User: The target is the thiamine biosynthesis protein ThiS, from the Bacteroidota/Chlorobiota group.

Target sequence: MTIYLNDTAKECESSISLLGFLQTESLAEARGIAVAVNQSVVPRSDWETYQLKNQDQVMVIRATQGG

Starting nanobody, numbered sequentially along the chain: EVQLVESGGGLVQAGGSLRLFCAASGFTVGDSPIAWLRQAPGKRREWVADINLDGETDYADSVKDRFTISRDNAKNTVSLQMNSLKPEDTAIYFCARFDLEFDEDGDVVTKGKIYWGQGTQVTVSS

Predicted structure:
């Protein structure tokens, strides 16, 4: 299925959680990032259970840098 | 109430420049991440640039070295300087505020809202 990460289309498996997707993009261990799906922010505790759907728009921004 | 108002859009020839402004009310621009996104006709809204609480900036590869995001805390505005404009930069440009809470490890711990402005049209002719 196709997932949009910021401005880029990504192909991934047809059944993947937000956490799984972020792992394939090497973002799962990043600190201080905000992740939104379809204009709704998803807190880190929800990444594991959030199931992505075809055509979902994932946006990742660096909200802060750890000290 | 939180409001964001974009301005500075217009018609410009390719190779030209424009400066967009995002005026914030109901919050302080330094307290949240602020991003610029754009939506071209028939396309999804895409991320362009952002500025975080520490003043650090990130840019999409398609605009890197041409666009500059900056923040003016005294005026409570964020701006996007756009140089070397191309026809593919034609879009409605939106600023967005991410209302976030963080734990001590820097992780987002609450469902936050994204607040959007109404957008400003940028048209780049060849």
């Amino acid at each position: 299925m196709t997932i949009y990460l910021n401005d880029t289309a990504k192909e991934c498996e047809s059944s993947i959680s937000l956490l799984g997707f972020l792992q394939t993009e090497s973002l799962a261990e990043a600190r201080g990032i905000a992740v939104a799906v379809n204009q709704s922010v998803v807190p880190r505790s929800d990444w594991e259970t959030y199931q992505l759907k075809n055509q979902d728009q994932v946006m990742v921004i660096r909200a802060t840098q750890g000290g | 109430e939180v409001q964001l108002v974009e301005s500075g859009g217009g018609l410009v020839q390719a190779g030209g420049s424009l400066r967009l402004f995002c005026a914030a009310s109901g919050f302080t621009v330094g307290d949240s991440p602020i991003a610029w996104l754009r939506q071209a006709p028939g396309k999804r809204r895409e991320w362009v640039a952002d500025i975080n609480l520490d003043g650090e900036t990130d840019y999409a590869d398609s605009v890197k070295d041409r666009f500059t995001i900056s923040r003016d805390n005294a005026k409570n505005t964020v701006s996007l300087q756009m140089n070397s404009l191309k026809p593919e930069d034609t879009a409605i440009y939106f600023c967005a505020r991410f209302d976030l809470e963080f734990d001590e490890d820097g992780d987002v711990v609450t469902k936050g809202k994204i607040y959007w402005g109404q957008g400003t049209q940028v048209t780049v002719s060849s």

Reply: The structures and binding outcomes here are all computer predictions, not measurements.

User: Could Asn52→Tyr, Gly106→Trp and Lys111→Trp together boost the binder's affinity?

Reply: No, they are predicted to reduce it sharply. In the starting binder, Asn52 of CDR2 rests against target Ala63, while in CDR3, Gly106 makes a backbone hydrogen bond with target Gly32 and Lys111 lies against target Pro43. Three large rings may crowd these sites, but the variant has no reliable pose, and no single substitution can be blamed.

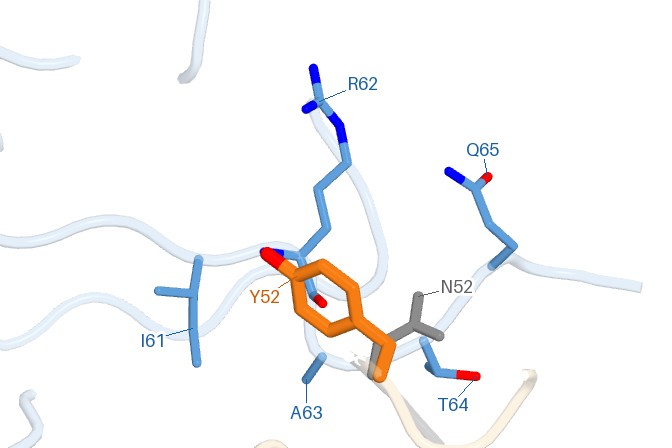
Asn52→Tyr laid onto the earlier pose near target Ile61 to Gln65, with the old side chain gray, the new one orange and target residues blue. The close-ups each come from a single predicted structure, whose polar contacts are dashed; the discussion ignores those that don't recur across predictions.

User: Is Val108→Met with Thr110→Leu and Gly112→Tyr an upgrade?

Reply: No, a predicted downgrade. In CDR3, Val108 touches target Ala34 and pairs its backbone with target Arg44. Binder Thr110 grazes target Val41 and Pro43, and Gly112 grazes the same valine. Larger side chains may not fit along this stretch, though the model cannot place the variant with confidence.

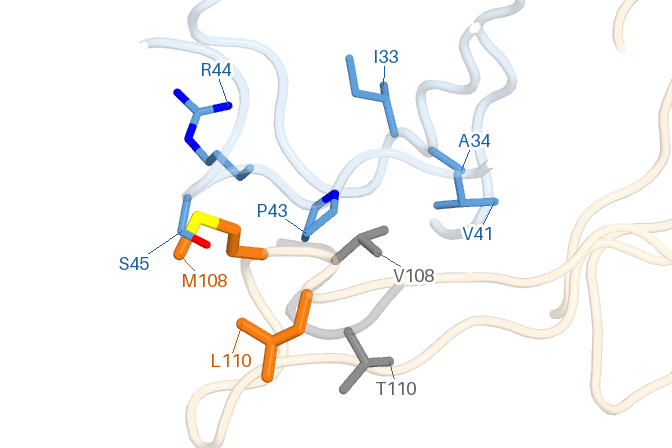
Val108→Met and Thr110→Leu laid onto the earlier pose near target Ala34, Val41, Pro43 and Arg44.

User: Would Phe98→Met strengthen the binder's grip?

Reply: No, predicted binding stays roughly where it was, so Phe98 remains. Its CDR3 ring covers Met59 and Ile61 on a target strand. Methionine keeps target Ile61 and trades Met59 for Ala34, Ala36 and Val41, suggesting that a flexible hydrophobic chain serves this nonpolar patch about equally well.

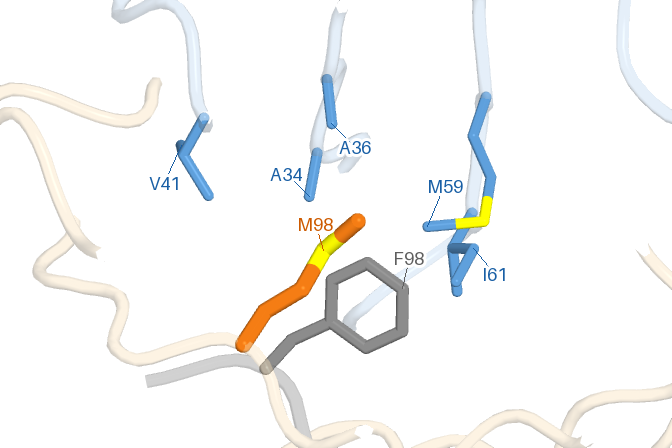
Phe98→Met among target Ala34, Ala36, Val41, Met59 and Ile61.

User: Would you expect Pro33→Ser to destabilise the complex?

Reply: Yes, the complex is likely destabilised. Pro33 in CDR1 sits against target Ile61 and Ala63. The variant's pose is uncertain, but a small polar serine plausibly suits these nonpolar neighbours less well and leaves the loop looser.

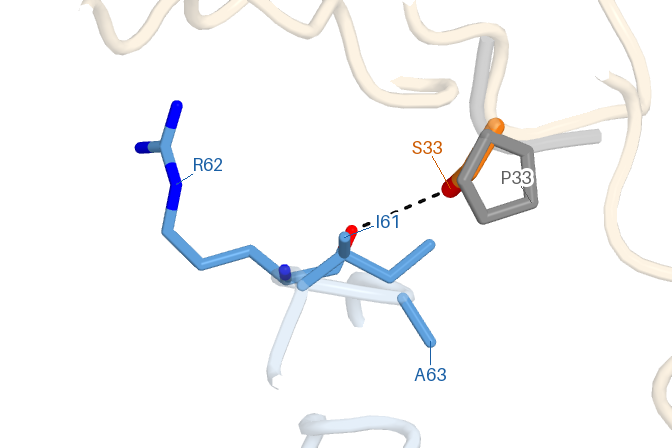
Pro33→Ser beside target Ile61, Arg62 and Ala63.

User: Weaker or stronger: the binder with Leu53→Ile?

Reply: Neither, by prediction. This CDR2 residue hydrogen-bonds to target Ala63 backbone to backbone, which either isomer can do. Binder Glu56 loses a hydrogen bond to target Gln65, with no evident net cost.

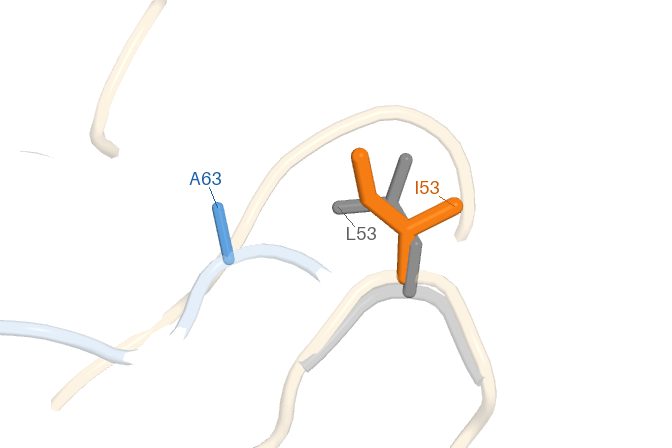
Leu53→Ile next to target Ala63.

User: Is binding lost with Asn52→Tyr, Phe102→Trp and Asp105→Thr?

Reply: Yes, predicted binding declines. Beforehand, binder Asn52 and Phe102 both meet target Ala63, and Asp105 in CDR3 brushes target Arg31. No dependable pose shows what replaces these contacts. Both variants with Tyr52 fare worse, which casts suspicion on a ring there, but neither isolates it.

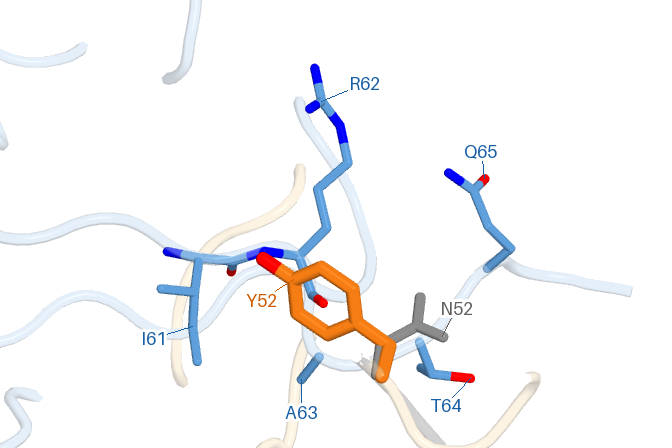
Asn52→Tyr laid onto the earlier pose along target Ile61 to Gln65.

User: Could Asp107→Leu boost affinity?

Reply: No, binding is expected to stay level. Asp107 in CDR3 forms salt bridges with target Arg31 and Arg44. Leucine gives these up but still leans on the latter, and binder Trp47 gains contact with target Asp7, which may offset the loss.

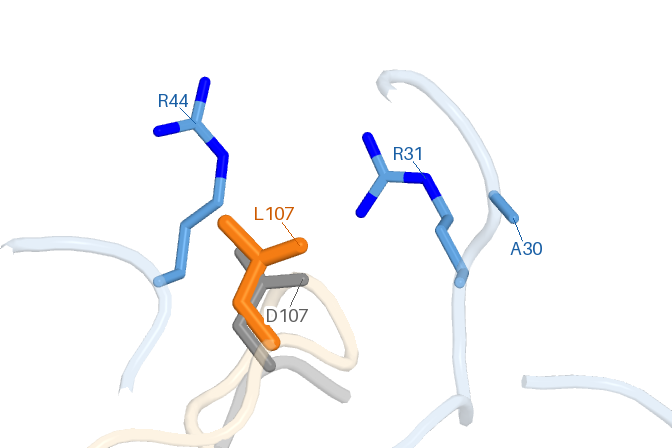
Asp107→Leu near target Ala30, Arg31 and Arg44.

User: Is Leu53→Ile with Glu56→Asp and Lys111→Pro an upgrade?

Reply: No, more of a sidegrade in the predictions. Ile53 keeps the backbone bond to target Ala63, the shorter acid at CDR2 position 56 still hydrogen-bonds to target Gln65, and Pro111 rests on target Pro43 as lysine does. Each replacement appears to do its predecessor's job.

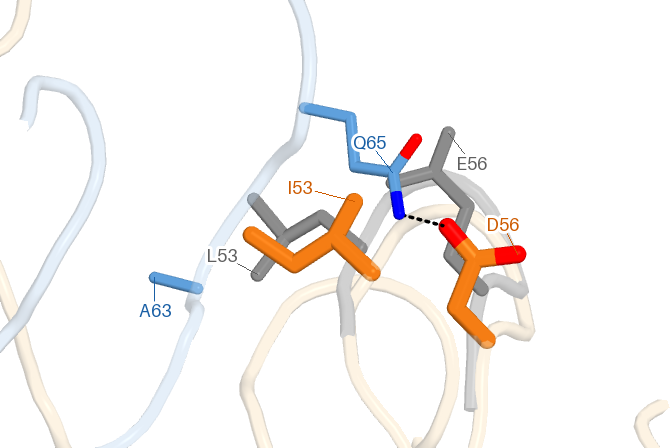
Glu56→Asp and Leu53→Ile with target Ala63 and Gln65.

User: Would Ile114→Gln tighten the grip?

Reply: No, modelled binding hardly moves, and the starting sequence is still the working design. Ile114 in CDR3 touches target Gln39 and Val41. Glutamine loses the valine contact, while backbone hydrogen bonds appear from binder Gln114 to target Gln39 and from binder Gly112 to target Val41, apparently an even trade.

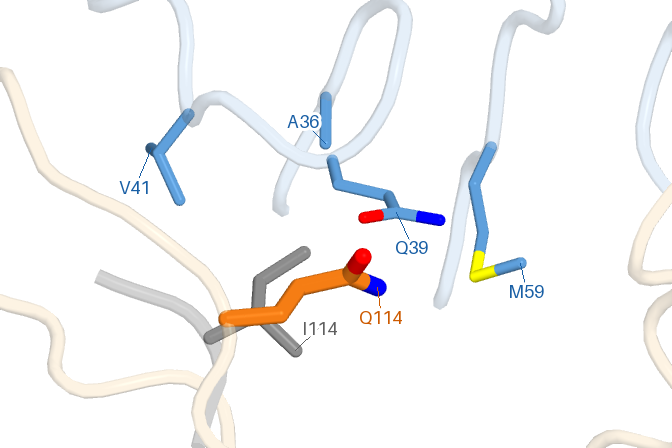
Ile114→Gln among target Ala36, Gln39, Val41 and Met59.

User: Would you expect Leu53→Ile, Thr57→Ile and Phe102→Leu to destabilise the complex?

Reply: No, it is likely stabilised, and this variant becomes the working design. Leu102 in CDR3 reaches target Thr64 as well as Ala63. Ile57 in CDR2 grazes target Arg62, where threonine has no steady contact, and Ile53 keeps its backbone bond. Binder Asn52, Asp54 and Glu56 add packing on target Arg62 or Thr64, although Leu100 and Ile114 lose some elsewhere. A closer fit around the target's tail may explain the gain. Leu53→Ile alone is neutral, but the credit cannot be divided further.

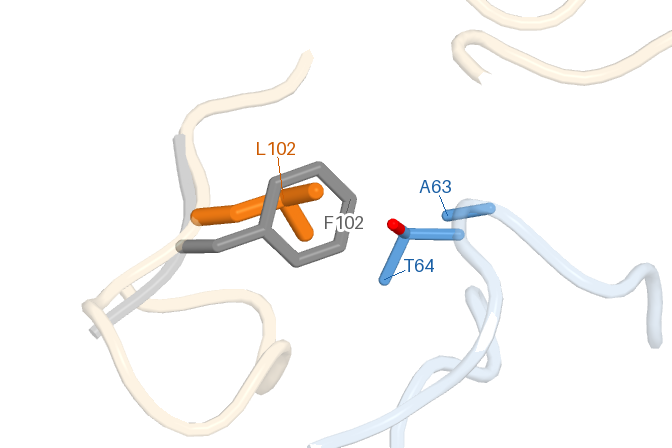
Phe102→Leu beside target Ala63 and Thr64.

User: Weaker or stronger: the working design with Pro33→Val?

Reply: Weaker, by prediction. Valine still meets target Ile61 and Ala63, but binder Ile114 and Trp116 lose contact with target Ala36 and Gln39 respectively, even as Leu100 regains its packing. Since polar serine and nonpolar valine both fall short, proline's shape or rigidity probably matters here.

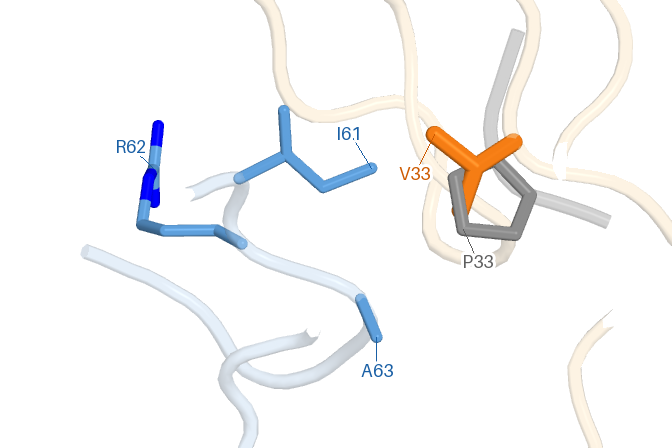
Pro33→Val beside target Ile61, Arg62 and Ala63.

User: Is binding lost with Gly112→Val?

Reply: Yes, it is expected to decline. Valine keeps the backbone bond that this CDR3 glycine now makes with target Val41 and adds packing there, while binder Ile114 loses target Ala36. The contacts do not clearly explain the decline; perhaps the loop needs glycine's flexibility.

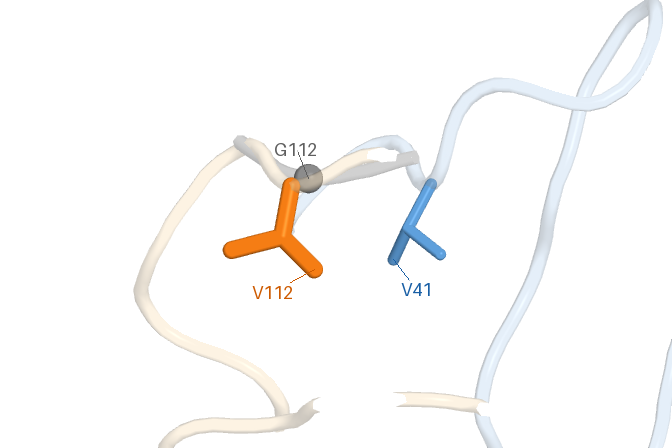
Gly112→Val next to target Val41.

User: Could Asp58→Leu raise the binder's affinity?

Reply: No, predicted affinity falls. Asp58 in CDR2 forms a salt bridge with target Arg62, whereas leucine makes no lasting target contact. With no other contact changing, the missing charge pair is the probable cause.

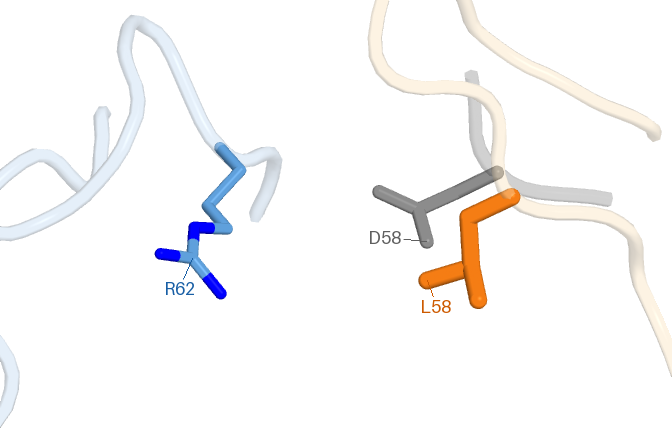
Asp58→Leu near target Arg62.

User: Is Lys113→Tyr an upgrade?

Reply: Yes, a predicted upgrade, and it joins the working design. Both residues at this CDR3 position only skim target Gln39 and Val41, so the contacts do not account for the gain. Tyrosine might steady the loop, but that is conjecture.

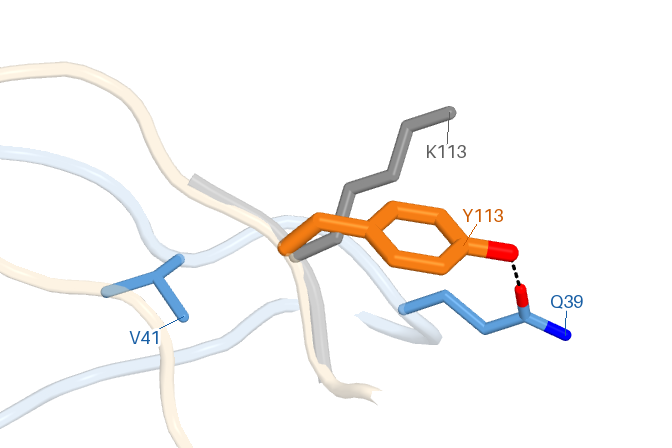
Lys113→Tyr near target Gln39 and Val41.

User: Would Asp107→Leu strengthen the grip of this working design?

Reply: No, it weakens the predicted grip. Leucine still lies against target Arg31 and Arg44 but cannot form aspartate's salt bridges with them. The same substitution is neutral in the starting binder, so the value of this charge seems to depend on the surrounding design.

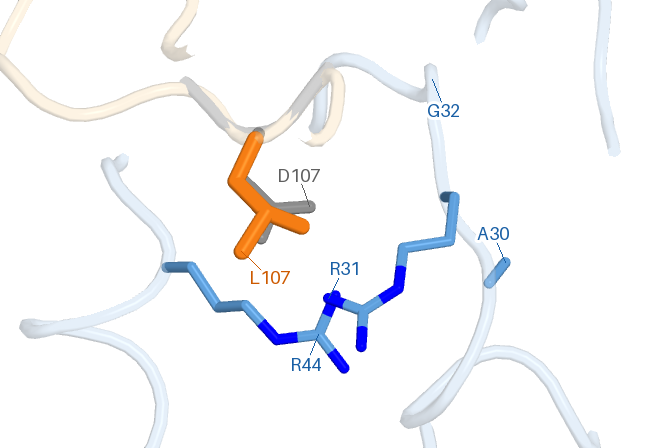
Asp107→Leu among target Ala30, Arg31, Gly32 and Arg44.

User: Would you expect Pro33→Tyr, Phe98→Leu and Asp107→Trp to destabilise the complex?

Reply: Yes, likely severely. The variant replaces the proline on target Ile61 and Ala63, the ring on target Met59 and Ile61, and the acid paired with target Arg31 and Arg44. Its pose is unreliable. Other substitutions at binder positions 33 and 107 make those plausible culprits, though each one's share is unknown.

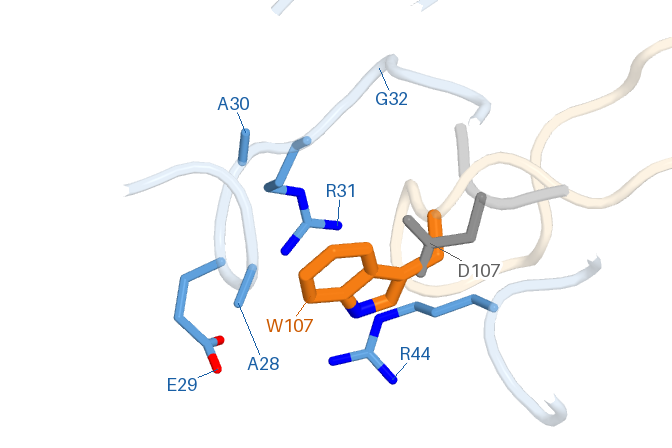
Asp107→Trp near target Ala28 to Gly32 and Arg44.

User: Weaker or stronger: the binder with Leu102→Tyr?

Reply: Much weaker, by prediction. Tyrosine keeps target Ala63 but loses Thr64. Hydrogen bonds from binder Asp54 to target Thr64 and from binder Gly112 to target Val41 also vanish, despite some new contacts elsewhere. The bulky, hydroxyl-tipped ring may unsettle how the loops sit against the target.

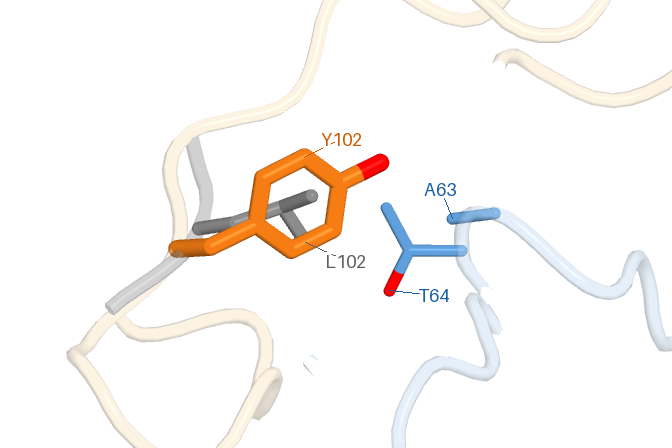
Leu102→Tyr beside target Ala63 and Thr64.

User: Is binding lost with Gly106→Leu?

Reply: No, predicted binding improves, and Leu106 enters the working design. Glycine's backbone bond to target Gly32 goes, and leucine only brushes target Arg31. Binder Asp107 now bonds to target Gly32 and Thr64 instead of forming salt bridges, Leu100 regains target Ala34 and Val41, and framework Arg45 meets target Gln39. Meanwhile, binder Leu102 leaves target Ala63 and Asp54 loses its hydrogen bond to target Thr64. The benefit probably comes from CDR3 settling differently, more than from leucine's own contact.

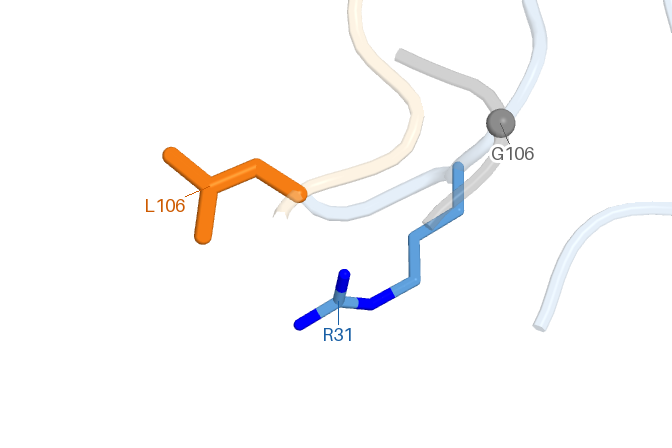
Gly106→Leu near target Arg31, with the old binder laid onto the new pose.

User: Could Asp54→Asn, Phe98→Tyr and Asp107→Asn boost affinity?

Reply: No, they are expected to reduce it greatly. In the working design, Asp54 lies against target Thr64 and Gln65 and bonds to the latter's backbone, Phe98 covers target Met59 and Ile61, and Asp107 engages target Arg31, Gly32 and Thr64. Neutralising two acids and bringing a hydroxyl to a nonpolar patch could each hurt, but the variant has no trustworthy pose and the effects cannot be separated.

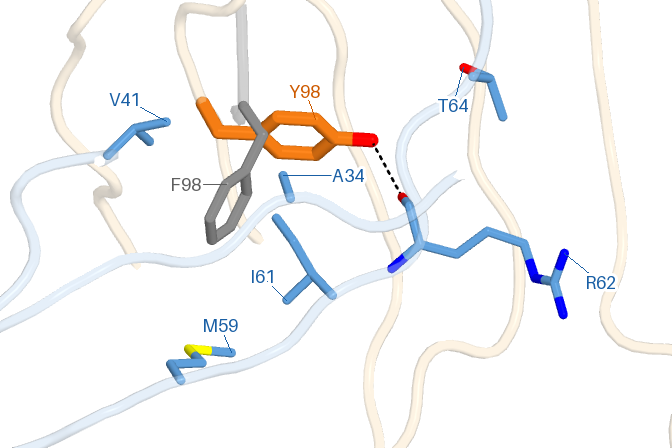
Phe98→Tyr near target Ala34, Val41, Met59 and Ile61.

User: Which design comes out best, and what does this target want from a binder?

Reply: The best carries Leu53→Ile, Thr57→Ile, Phe102→Leu, Gly106→Leu and Lys113→Tyr. It is predicted to bind far better than the start, with a confidently modelled interface.

Final sequence: EVQLVESGGGLVQAGGSLRLFCAASGFTVGDSPIAWLRQAPGKRREWVADINIDGEIDYADSVKDRFTISRDNAKNTVSLQMNSLKPEDTAIYFCARFDLELDEDLDVVTKGYIYWGQGTQVTVSS

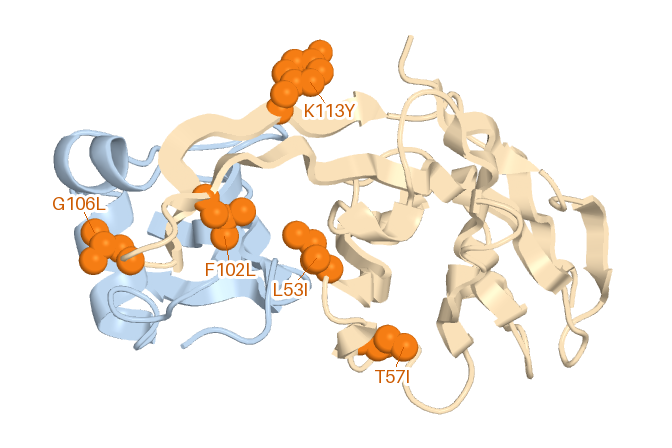
The whole final complex, with the target pale blue, the binder pale orange and the side chains that differ from the start as orange spheres.

The predictions favor nonpolar cover for the target's strand residues Ala34, Val41, Met59 and Ile61, supplied by binder Pro33, Phe98, Leu100 and Ile114 with framework Leu37 and Trp47. Position 33 does best as proline, while the starting binder tolerates methionine at 98 and glutamine at 114.

Along target Arg62 to Gln65, they favor a polar, acidic CDR2: Glu56 and Asp58 pair with the arginine, while Asn52, Asp54 and the backbone of Ile53 supply hydrogen bonds. In CDR3, they favor leucine at 102 and 106, aspartate at 107, glycine at 112 and tyrosine at 113, although 106 and 113 hardly reach the target.

They argue against replacing binder Pro33, removing the acid at 58, and placing tyrosine at 102 or valine at 112. Leucine at 107 is neutral at best, and every variant that adds several bulky side chains including an aromatic ring is predicted to bind worse.